Remodelling a minibinder interface on a Streptomyces tetratricopeptide repeat protein

A methionine projects from a helix of the target, a tetratricopeptide repeat protein from Streptomyces, into a cluster of nonpolar side chains on a 92-residue minibinder. Beside it lies a largely hydrophobic surface bordered by arginines, which the binder covers with its first and fourth helices. None of the binders described here has been made or assayed, and all structures and effects on binding are predictions.

The target sequence is: MPSQAELRRAAETGSPQALNQYGVRLRIDGRLEEAVEVLTPAAESGHQDATANLALTLLSLGRGEEAAVWFERNGPMGETMARRIRERPDDDDAPGSSGRPAH

The starting binder sequence is: DKQKEELVELLFEMYKFIEKLIKDNEKFKKELEEFFGGIFGLDKFKKIVKELKKGASLNDPEIKKFLKEFEENPGKIWTKLMKVYEKKKKLQ

Here is the predicted structure of the unmutated complex.
């Protein structure tokens, strides 16, 4: 298994595959904003794994509309995820619970 | 907690999508069983996703192991499902 440093060096070549691998490792390590930075150019190049990984990372960061834009480019499963995300905006979860009547 | 709910919903959508892919074609069922056999296994994926949807704890050791294996590259899984979907479309 390559180390994070080995993955970072490979990603410096700009290869979409290497960028995707490094971005996944960053995601696992909880470095989500850095993962977005390396996954974005891979996804823009059309790397399909990177597109899904980027969308998941954005979702984890609470950047739902950005995630939905990437998801909806990714077939019927992605279109479904984008719709679900847009039906549940991040801001509505917290304020909506304060306005809900008790039973 | 929101990330947990969104992860569970994603896994459940993948589960439903897999069921659609294999329902009408034994060849695709075998293809996905072989693909997931190299990771955690298709039966285990289905079992754990059902347990999560029913409220199973993310701290359960079996579920934690599954999630670790899933999180290593969920894009790879996503890409495989889309490839099988495209093959299915061509049969129509």
């Amino acid at each position: 298994m390559p180390s994070q440093a080995e993955l970072r060096r490979a990603a410096e070549t700009g290869s979409p595959q290497a960028l995707n691998q490094y971005g996944v490792r960053l995601r696992i390590d909880g470095r989500l904003e850095e993962a977005v930075e390396v996954l974005t150019p891979a996804a823009e190049s059309g790397h399909q794994d990177a597109t899904a990984n980027l969308a998941l990372t954005l979702l984890s960061l609470g950047r739902g509309e950005e995630a939905a834009v990437w998801f909806e480019r990714n077939g019927p499963m992605g279109e479904t995820m984008a719709r679900r995300i847009r039906e549940r905006p991040d801001d509505d979860d917290a304020p909506g619970s304060s306005g809900r009547p008790a039973h | 907690d929101k990330q947990k709910e969104e992860l569970v919903e994603l896994l459940f959508e993948m589960y439903k999508f897999i069921e659609k892919l294999i329902k009408d074609n034994e060849k695709f069922k075998k293809e996905l069983e072989e693909f997931f056999g190299g990771i955690f296994g298709l039966d285990k994926f289905k079992k754990i996703v059902k347990e999560l949807k029913k409220g199973a704890s993310l701290n359960d050791p079996e579920i934690k192991k599954f999630l670790k294996e899933f999180e290593e590259n969920p894009g790879k899984i996503w890409t495989k499902l889309m490839k099988v979907y495209e093959k299915k479309k061509k049969l129509q």

The first trial makes the edit Glu13→Val in helix 1, and this variant is predicted to bind far more tightly than the starting design. The glutamate lies against Thr80, Met81 and Arg84 of the target and forms a salt bridge with the arginine. Valine gives up that bridge and rests on Thr80, while binder Gln3 gains hydrogen bonds to target Arg27. A compact side chain may suit this spot better than a long, flexible one. The edit is carried forward.

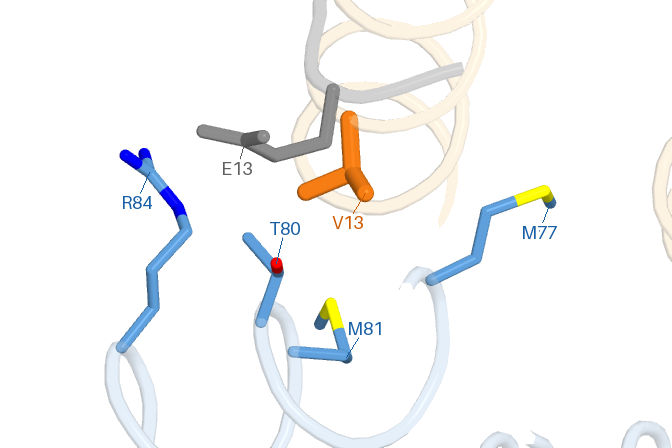
Glu13→Val beside target Met77, Thr80, Met81 and Arg84, with the old side chain in gray, the new one in orange and target residues in blue. Here and below, any dashes link polar atoms that lie close in one sampled model; a bond that most other predictions lack is treated as absent in the text.

In helix 4, Pro74→Phe pushes predicted binding upward. Proline touches target Arg27 and Leu56, whereas phenylalanine keeps Leu56 and reaches Ala52 and Phe71. The ring probably covers this nonpolar patch more fully, shielding it from water. Phe74 joins Val13 in the best design so far.

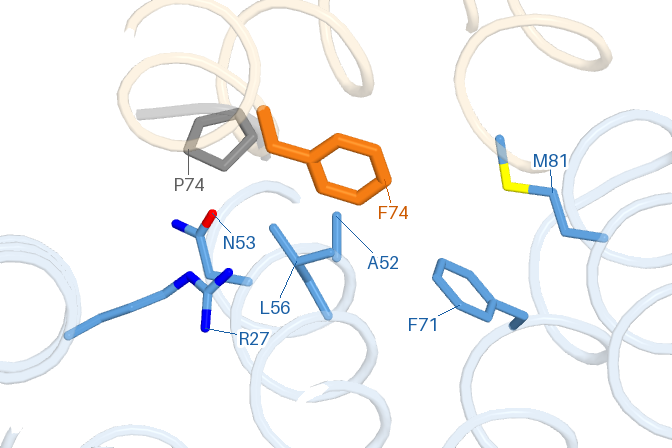
Pro74→Phe among target Arg27, Ala52, Leu56 and Phe71.

The calculations indicate that Val84→Ile, also in helix 4, is neutral toward complex formation. Neither side chain makes lasting contact with the target, so the extra carbon has little to act on. Valine stays.

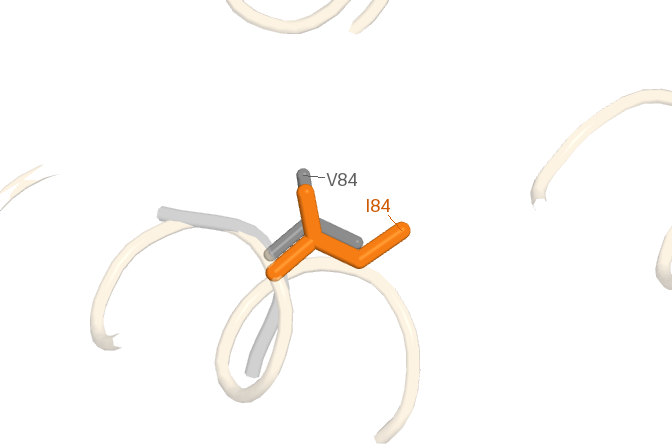
Val84→Ile, with no target residue near enough to be drawn.

The variant combining Glu6→Asp in helix 1 with Phe74→Val and Tyr85→Asp in helix 4 is expected to bind about as tightly as the best design so far. Asp6 stays against target Leu59 and adds a salt bridge to Arg88. Val74 retains only target Leu56, and Asp85 scarcely reaches target Pro76, where the tyrosine rests. New polar contacts may offset the lost packing, but the trial cannot separate these effects. None of the edits is kept.

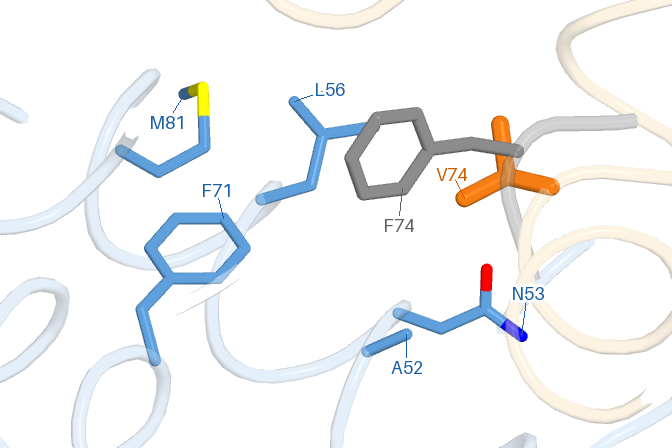
Phe74→Val with target Ala52, Leu56 and Phe71.

Together, Leu10→Ala in helix 1 and Phe74→Arg and Tyr85→Gln in helix 4 drive predicted binding sharply downward. Alanine keeps target Met81 but loses Leu59 and Phe71. Arg74 trades target Ala52 and Phe71 for a hydrogen bond to Asn53, and Gln85 only grazes target Pro76. The binder shifts, and its Gly75 loses a backbone hydrogen bond to target Asn53. Removing nonpolar bulk while bringing a charge into the same region is a plausible cause, and the set is discarded.

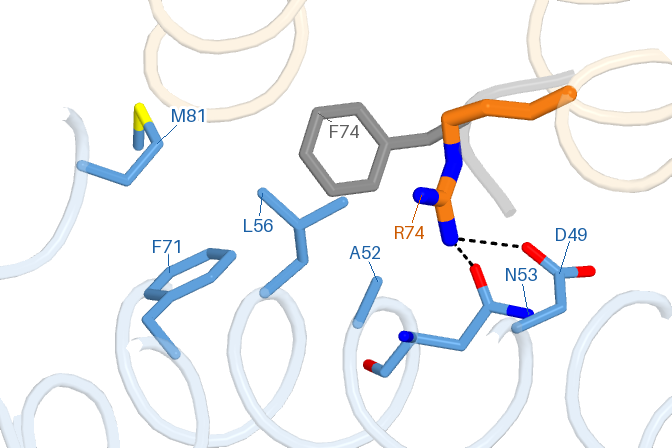
Phe74→Arg with target Ala52, Asn53, Leu56 and Phe71.

By calculation, Glu71→Asp in helix 4 neither favors nor disfavors the complex. Both acids form a salt bridge with target Arg27, and the aspartate variant adds a backbone hydrogen bond to it. The charge pair appears to tolerate either length, and the design keeps glutamate.

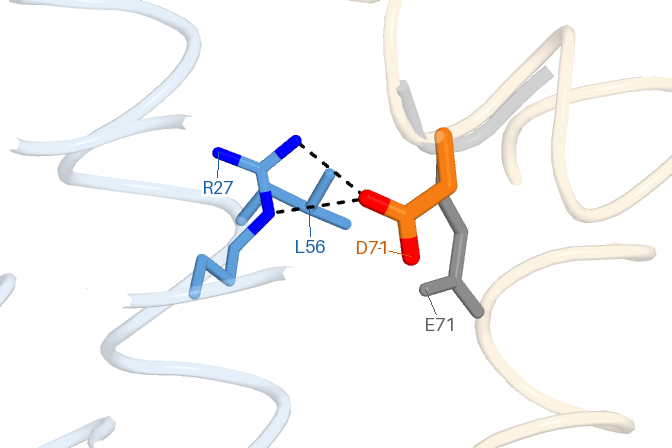
Glu71→Asp beside target Arg27 and Leu56.

The Leu10→Met variant has about the same modelled affinity as the best design so far. Methionine meets target Leu59, Phe71 and Met81 just as leucine does, consistent with one nonpolar side chain standing in for another of similar size. Leucine is retained.

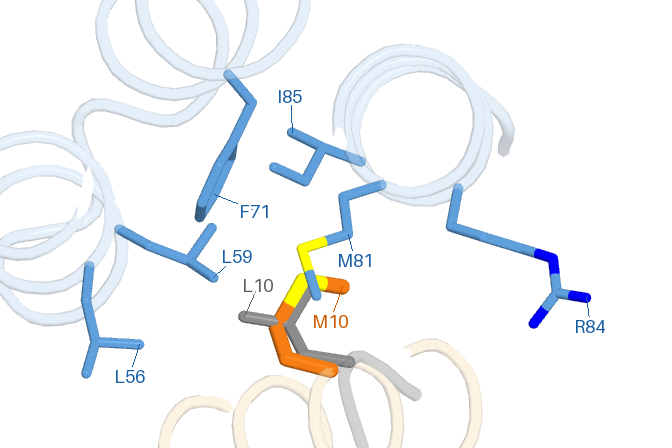
Leu10→Met among target Leu59, Phe71, Met81 and Ile85.

Tyr85→Ile, late in helix 4, leaves predicted binding where it is. The side chain's contact moves from target Pro76 to the neighbouring Met77, the projecting methionine, while binder Met14 loses its own contact with Met77. This looks like an even exchange of packing, and the edit is not adopted.

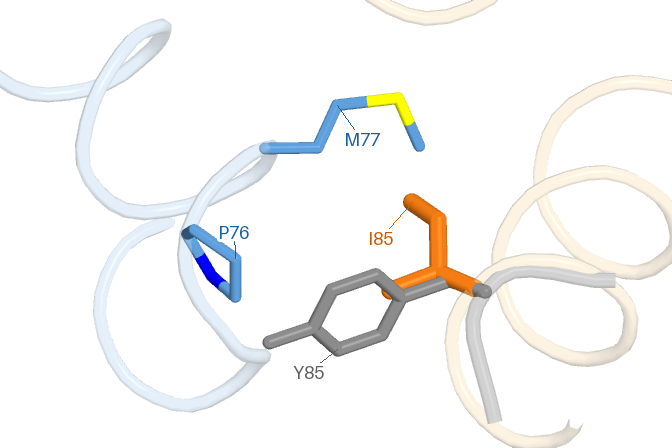
Tyr85→Ile beside target Pro76 and Met77.

The calculations find Lys76→Glu in helix 4 neutral toward complex formation. Reversing a charge near target Asp49 might seem costly, but both side chains only brush that aspartate, presumably too lightly for charge to matter. Lysine remains.

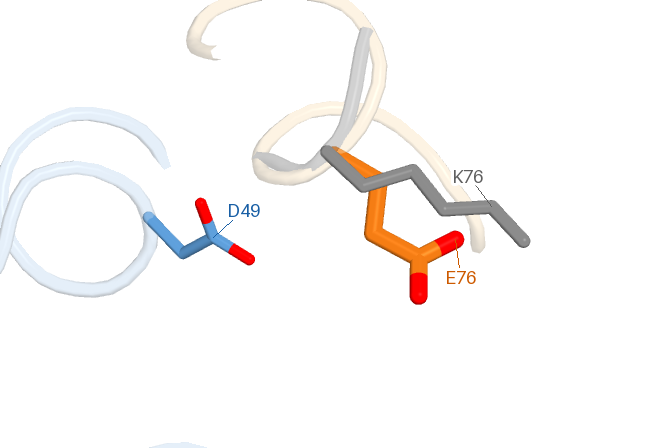
Lys76→Glu near target Asp49.

With Trp78→His in helix 4, the binder is predicted to hold the target about as tightly as the best design so far. Histidine preserves contact with target Ala52, Asn74 and Met77 but relinquishes Gln48, Phe71, Gly78 and Met81. Although binder Met82 picks up target Pro76, the contacts do not readily explain why so much packing can be spared. The edit is set aside.

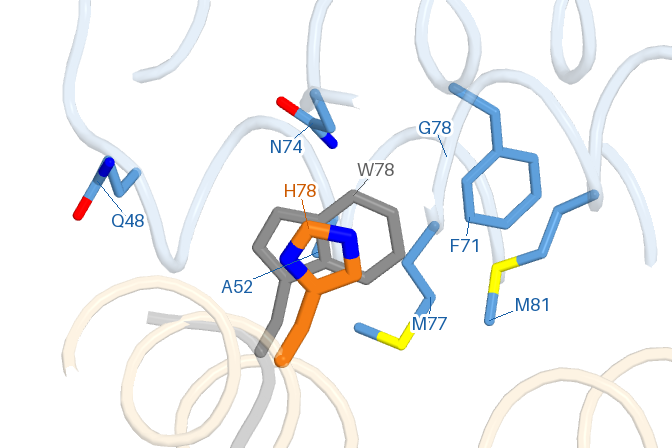
Trp78→His among target Ala52, Phe71, Asn74, Met77 and Met81.

Val13→Glu in helix 1, made with Glu72→Leu and Phe74→Val in helix 4, moves predicted binding downward. Glu13 recovers its salt bridge to target Arg84 but leaves Thr80, and Leu72 lies on target Ile28 as its predecessor does. Val74 loses target Ala52 and Phe71. The decline agrees with the earlier preference for valine over glutamate at binder position 13, although no single edit can be blamed here. All three are dropped.

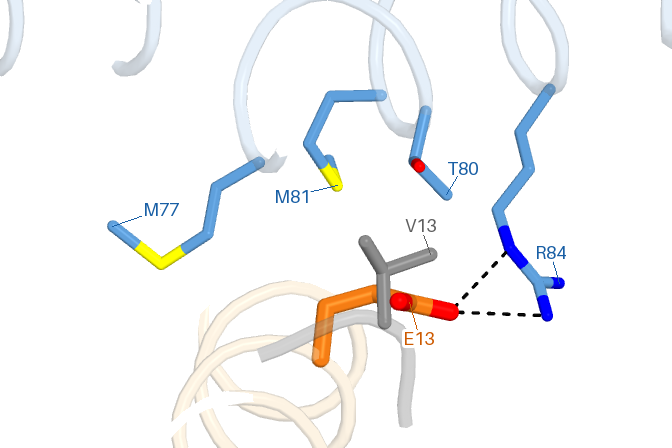
Val13→Glu with target Thr80, Met81 and Arg84.

In the calculations, Val13→Lys strongly disfavors complex formation. Lysine abandons target Thr80 and Met81 and lies along Arg84, bringing positive charges together, while binder Met14 also loses target Met81. Repulsion and poorer packing by a long side chain probably both contribute. Valine is kept.

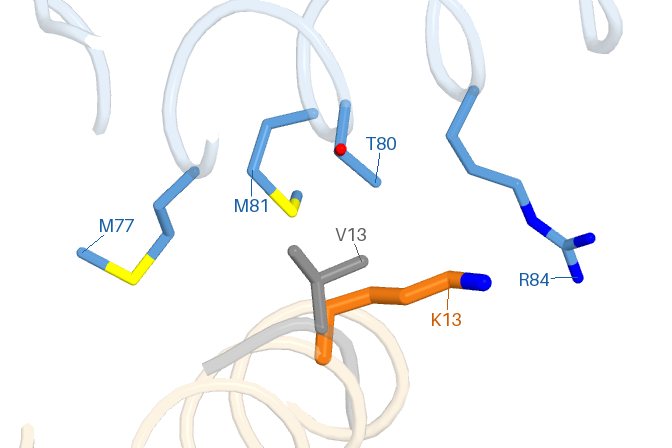
Val13→Lys with target Thr80, Met81 and Arg84.

The Glu5→Ile variant, altered early in helix 1, is expected to match the best design so far in affinity. The salt bridge to target Arg88 disappears and isoleucine hardly touches that residue, though binder Glu6 now leans on it. This peripheral charge pair seems dispensable, as solvent-exposed pairs often are. The edit is not carried forward.

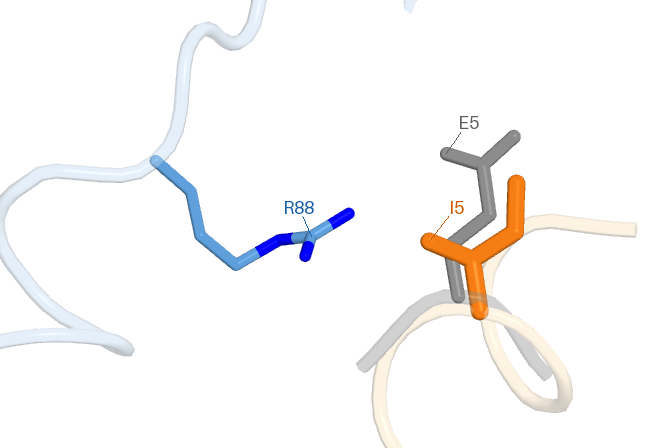
Glu5→Ile near target Arg88.

Gly75→Tyr in helix 4 sends predicted binding steeply downward. The glycine backbone forms a hydrogen bond with target Asn53, whereas tyrosine loses this bond and lies against target Val24. Binder Trp78 also parts from target Gly78, and binder Thr79 loses its hydrogen bond to the backbone of target Asp49. The helix likely approaches too closely here to accommodate a large ring, and glycine stays.

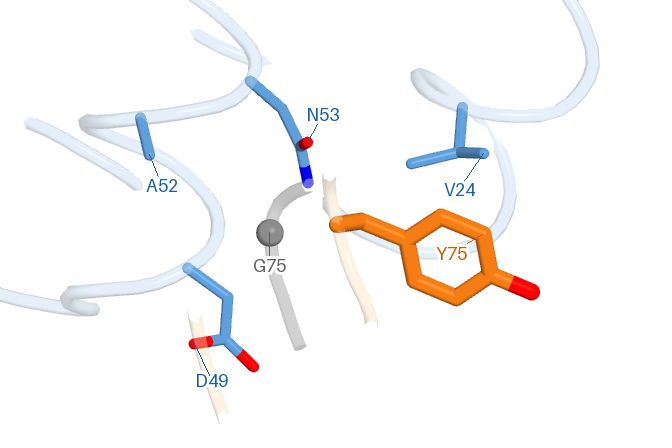
Gly75→Tyr among target Val24, Asp49, Ala52 and Asn53.

The calculations indicate that Leu7→Phe and Phe17→Asp in helix 1, together with Lys76→Asn in helix 4, heavily disfavor the complex. Phe7 makes fuller contact with target Leu56, and Asn76 remains at the fringe of target Asp49. Phe17 covers target Pro76 and Met77, but aspartate keeps only Met77, and binder Tyr85 loses Pro76 as well. A carboxylate on this nonpolar surface is the likeliest cause, though it is not tested alone. The set is rejected.

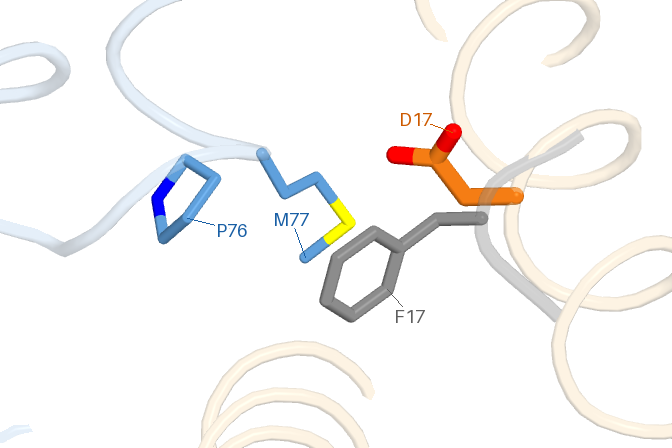
Phe17→Asp beside target Pro76 and Met77.

The Val13→Asp variant is predicted to bind about as tightly as the best design so far. Aspartate loses target Thr80, keeps Met81 and forms a salt bridge with Arg84, whose other partner switches from binder Glu9 to Glu6. Position 13 therefore need not be hydrophobic. Since glutamate makes a similar bridge yet fares worse than valine, shortness may be the useful property that valine and aspartate share. Valine remains in place.

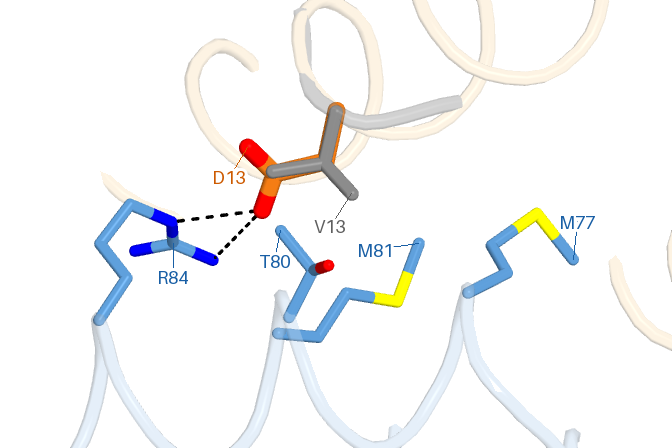
Val13→Asp with target Thr80, Met81 and Arg84.

Leu10→Ile in helix 1, combined with Phe70→Trp and Trp78→Phe in helix 4, raises predicted binding. Ile10 keeps target Leu59 and Met81 and exchanges Phe71 for Ile85. Trp70 just reaches target Leu56, where the old side chain has no stable contact, and Phe78 preserves the tryptophan's contacts apart from target Gln48. Binder Leu7 also settles on target Leu56, and binder Met82 on target Gly75 and Pro76. The nonpolar surfaces may fit more closely overall, but the gain can be assigned only to the group. All three edits enter the best design so far.

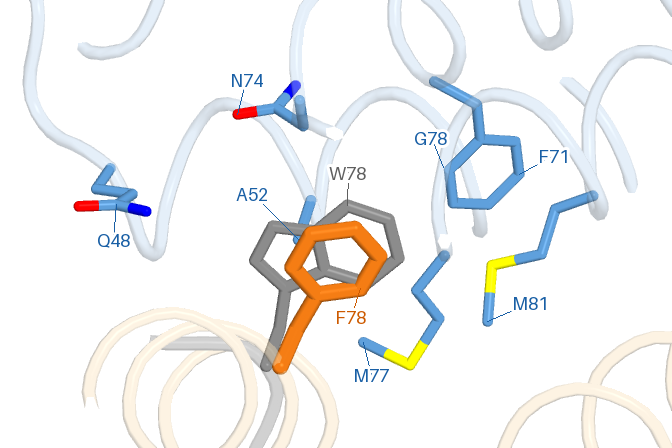
Trp78→Phe among target Ala52, Phe71, Asn74, Met77 and Met81.

By calculation, Gln3→Leu and Lys4→Tyr in helix 1, with Phe74→Leu in helix 4, disfavor complex formation. Gln3 rests on target Ser60 and Gly62, which leucine merely skims, and neither residue at position 4 engages the target steadily. Leu74 holds target Ala52 and Leu56 but falls short of Phe71. Either loss of packing could account for the decline, and the edits are not kept.

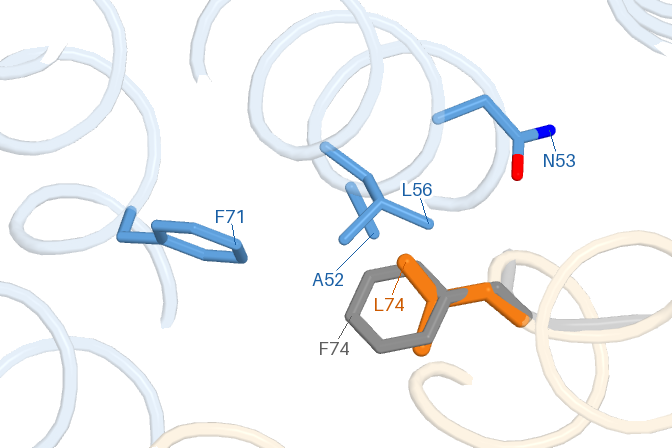
Phe74→Leu with target Ala52, Asn53, Leu56 and Phe71.

The best design overall carries Leu10→Ile, Glu13→Val, Phe70→Trp, Pro74→Phe and Trp78→Phe. It is predicted to bind far better than the starting design, and its interface is modelled with confidence.

Its sequence is: DKQKEELVEILFVMYKFIEKLIKDNEKFKKELEEFFGGIFGLDKFKKIVKELKKGASLNDPEIKKFLKEWEENFGKIFTKLMKVYEKKKKLQ

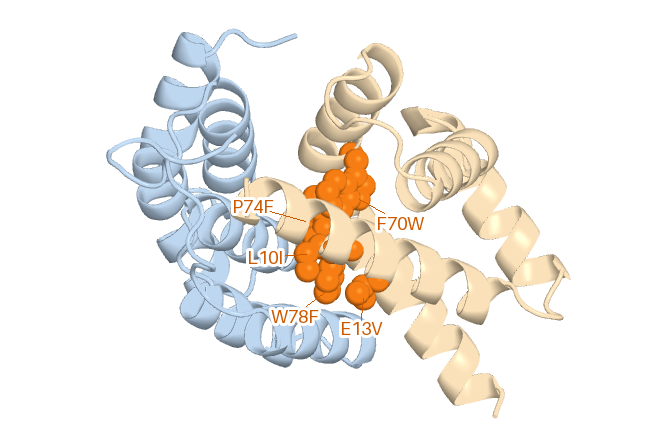
The whole final complex, with the target in pale blue, the binder in pale orange and side chains that differ from the start as orange spheres.

The predictions favor a binder that lays a continuous nonpolar face over target Ala52, Leu56, Leu59, Phe71, Pro76, Met77 and Met81. On binder helix 1, this means a medium-sized hydrophobic residue at position 10, a short side chain such as valine at 13, and retention of Met14 and Phe17. On helix 4, it means phenylalanine at 74, a ring at 78, where size appears flexible, and glycine at 75, which lets the backbone reach target Asn53. Binder Leu81 and Met82 complete the cover of target Met77, although they are never varied.

Around this face, binder acids pair with target Arg27, Arg84 and Arg88, but the single edits tried at binder positions 5, 71, 76, 84 and 85 change predicted binding little. The clearest things to avoid are a long charged side chain at position 13, whether lysine or glutamate, and bulk at 75. With less certainty, because the evidence comes from combined edits, the predictions also discourage shrinking position 10 to alanine or placing a charge at 17 or 74.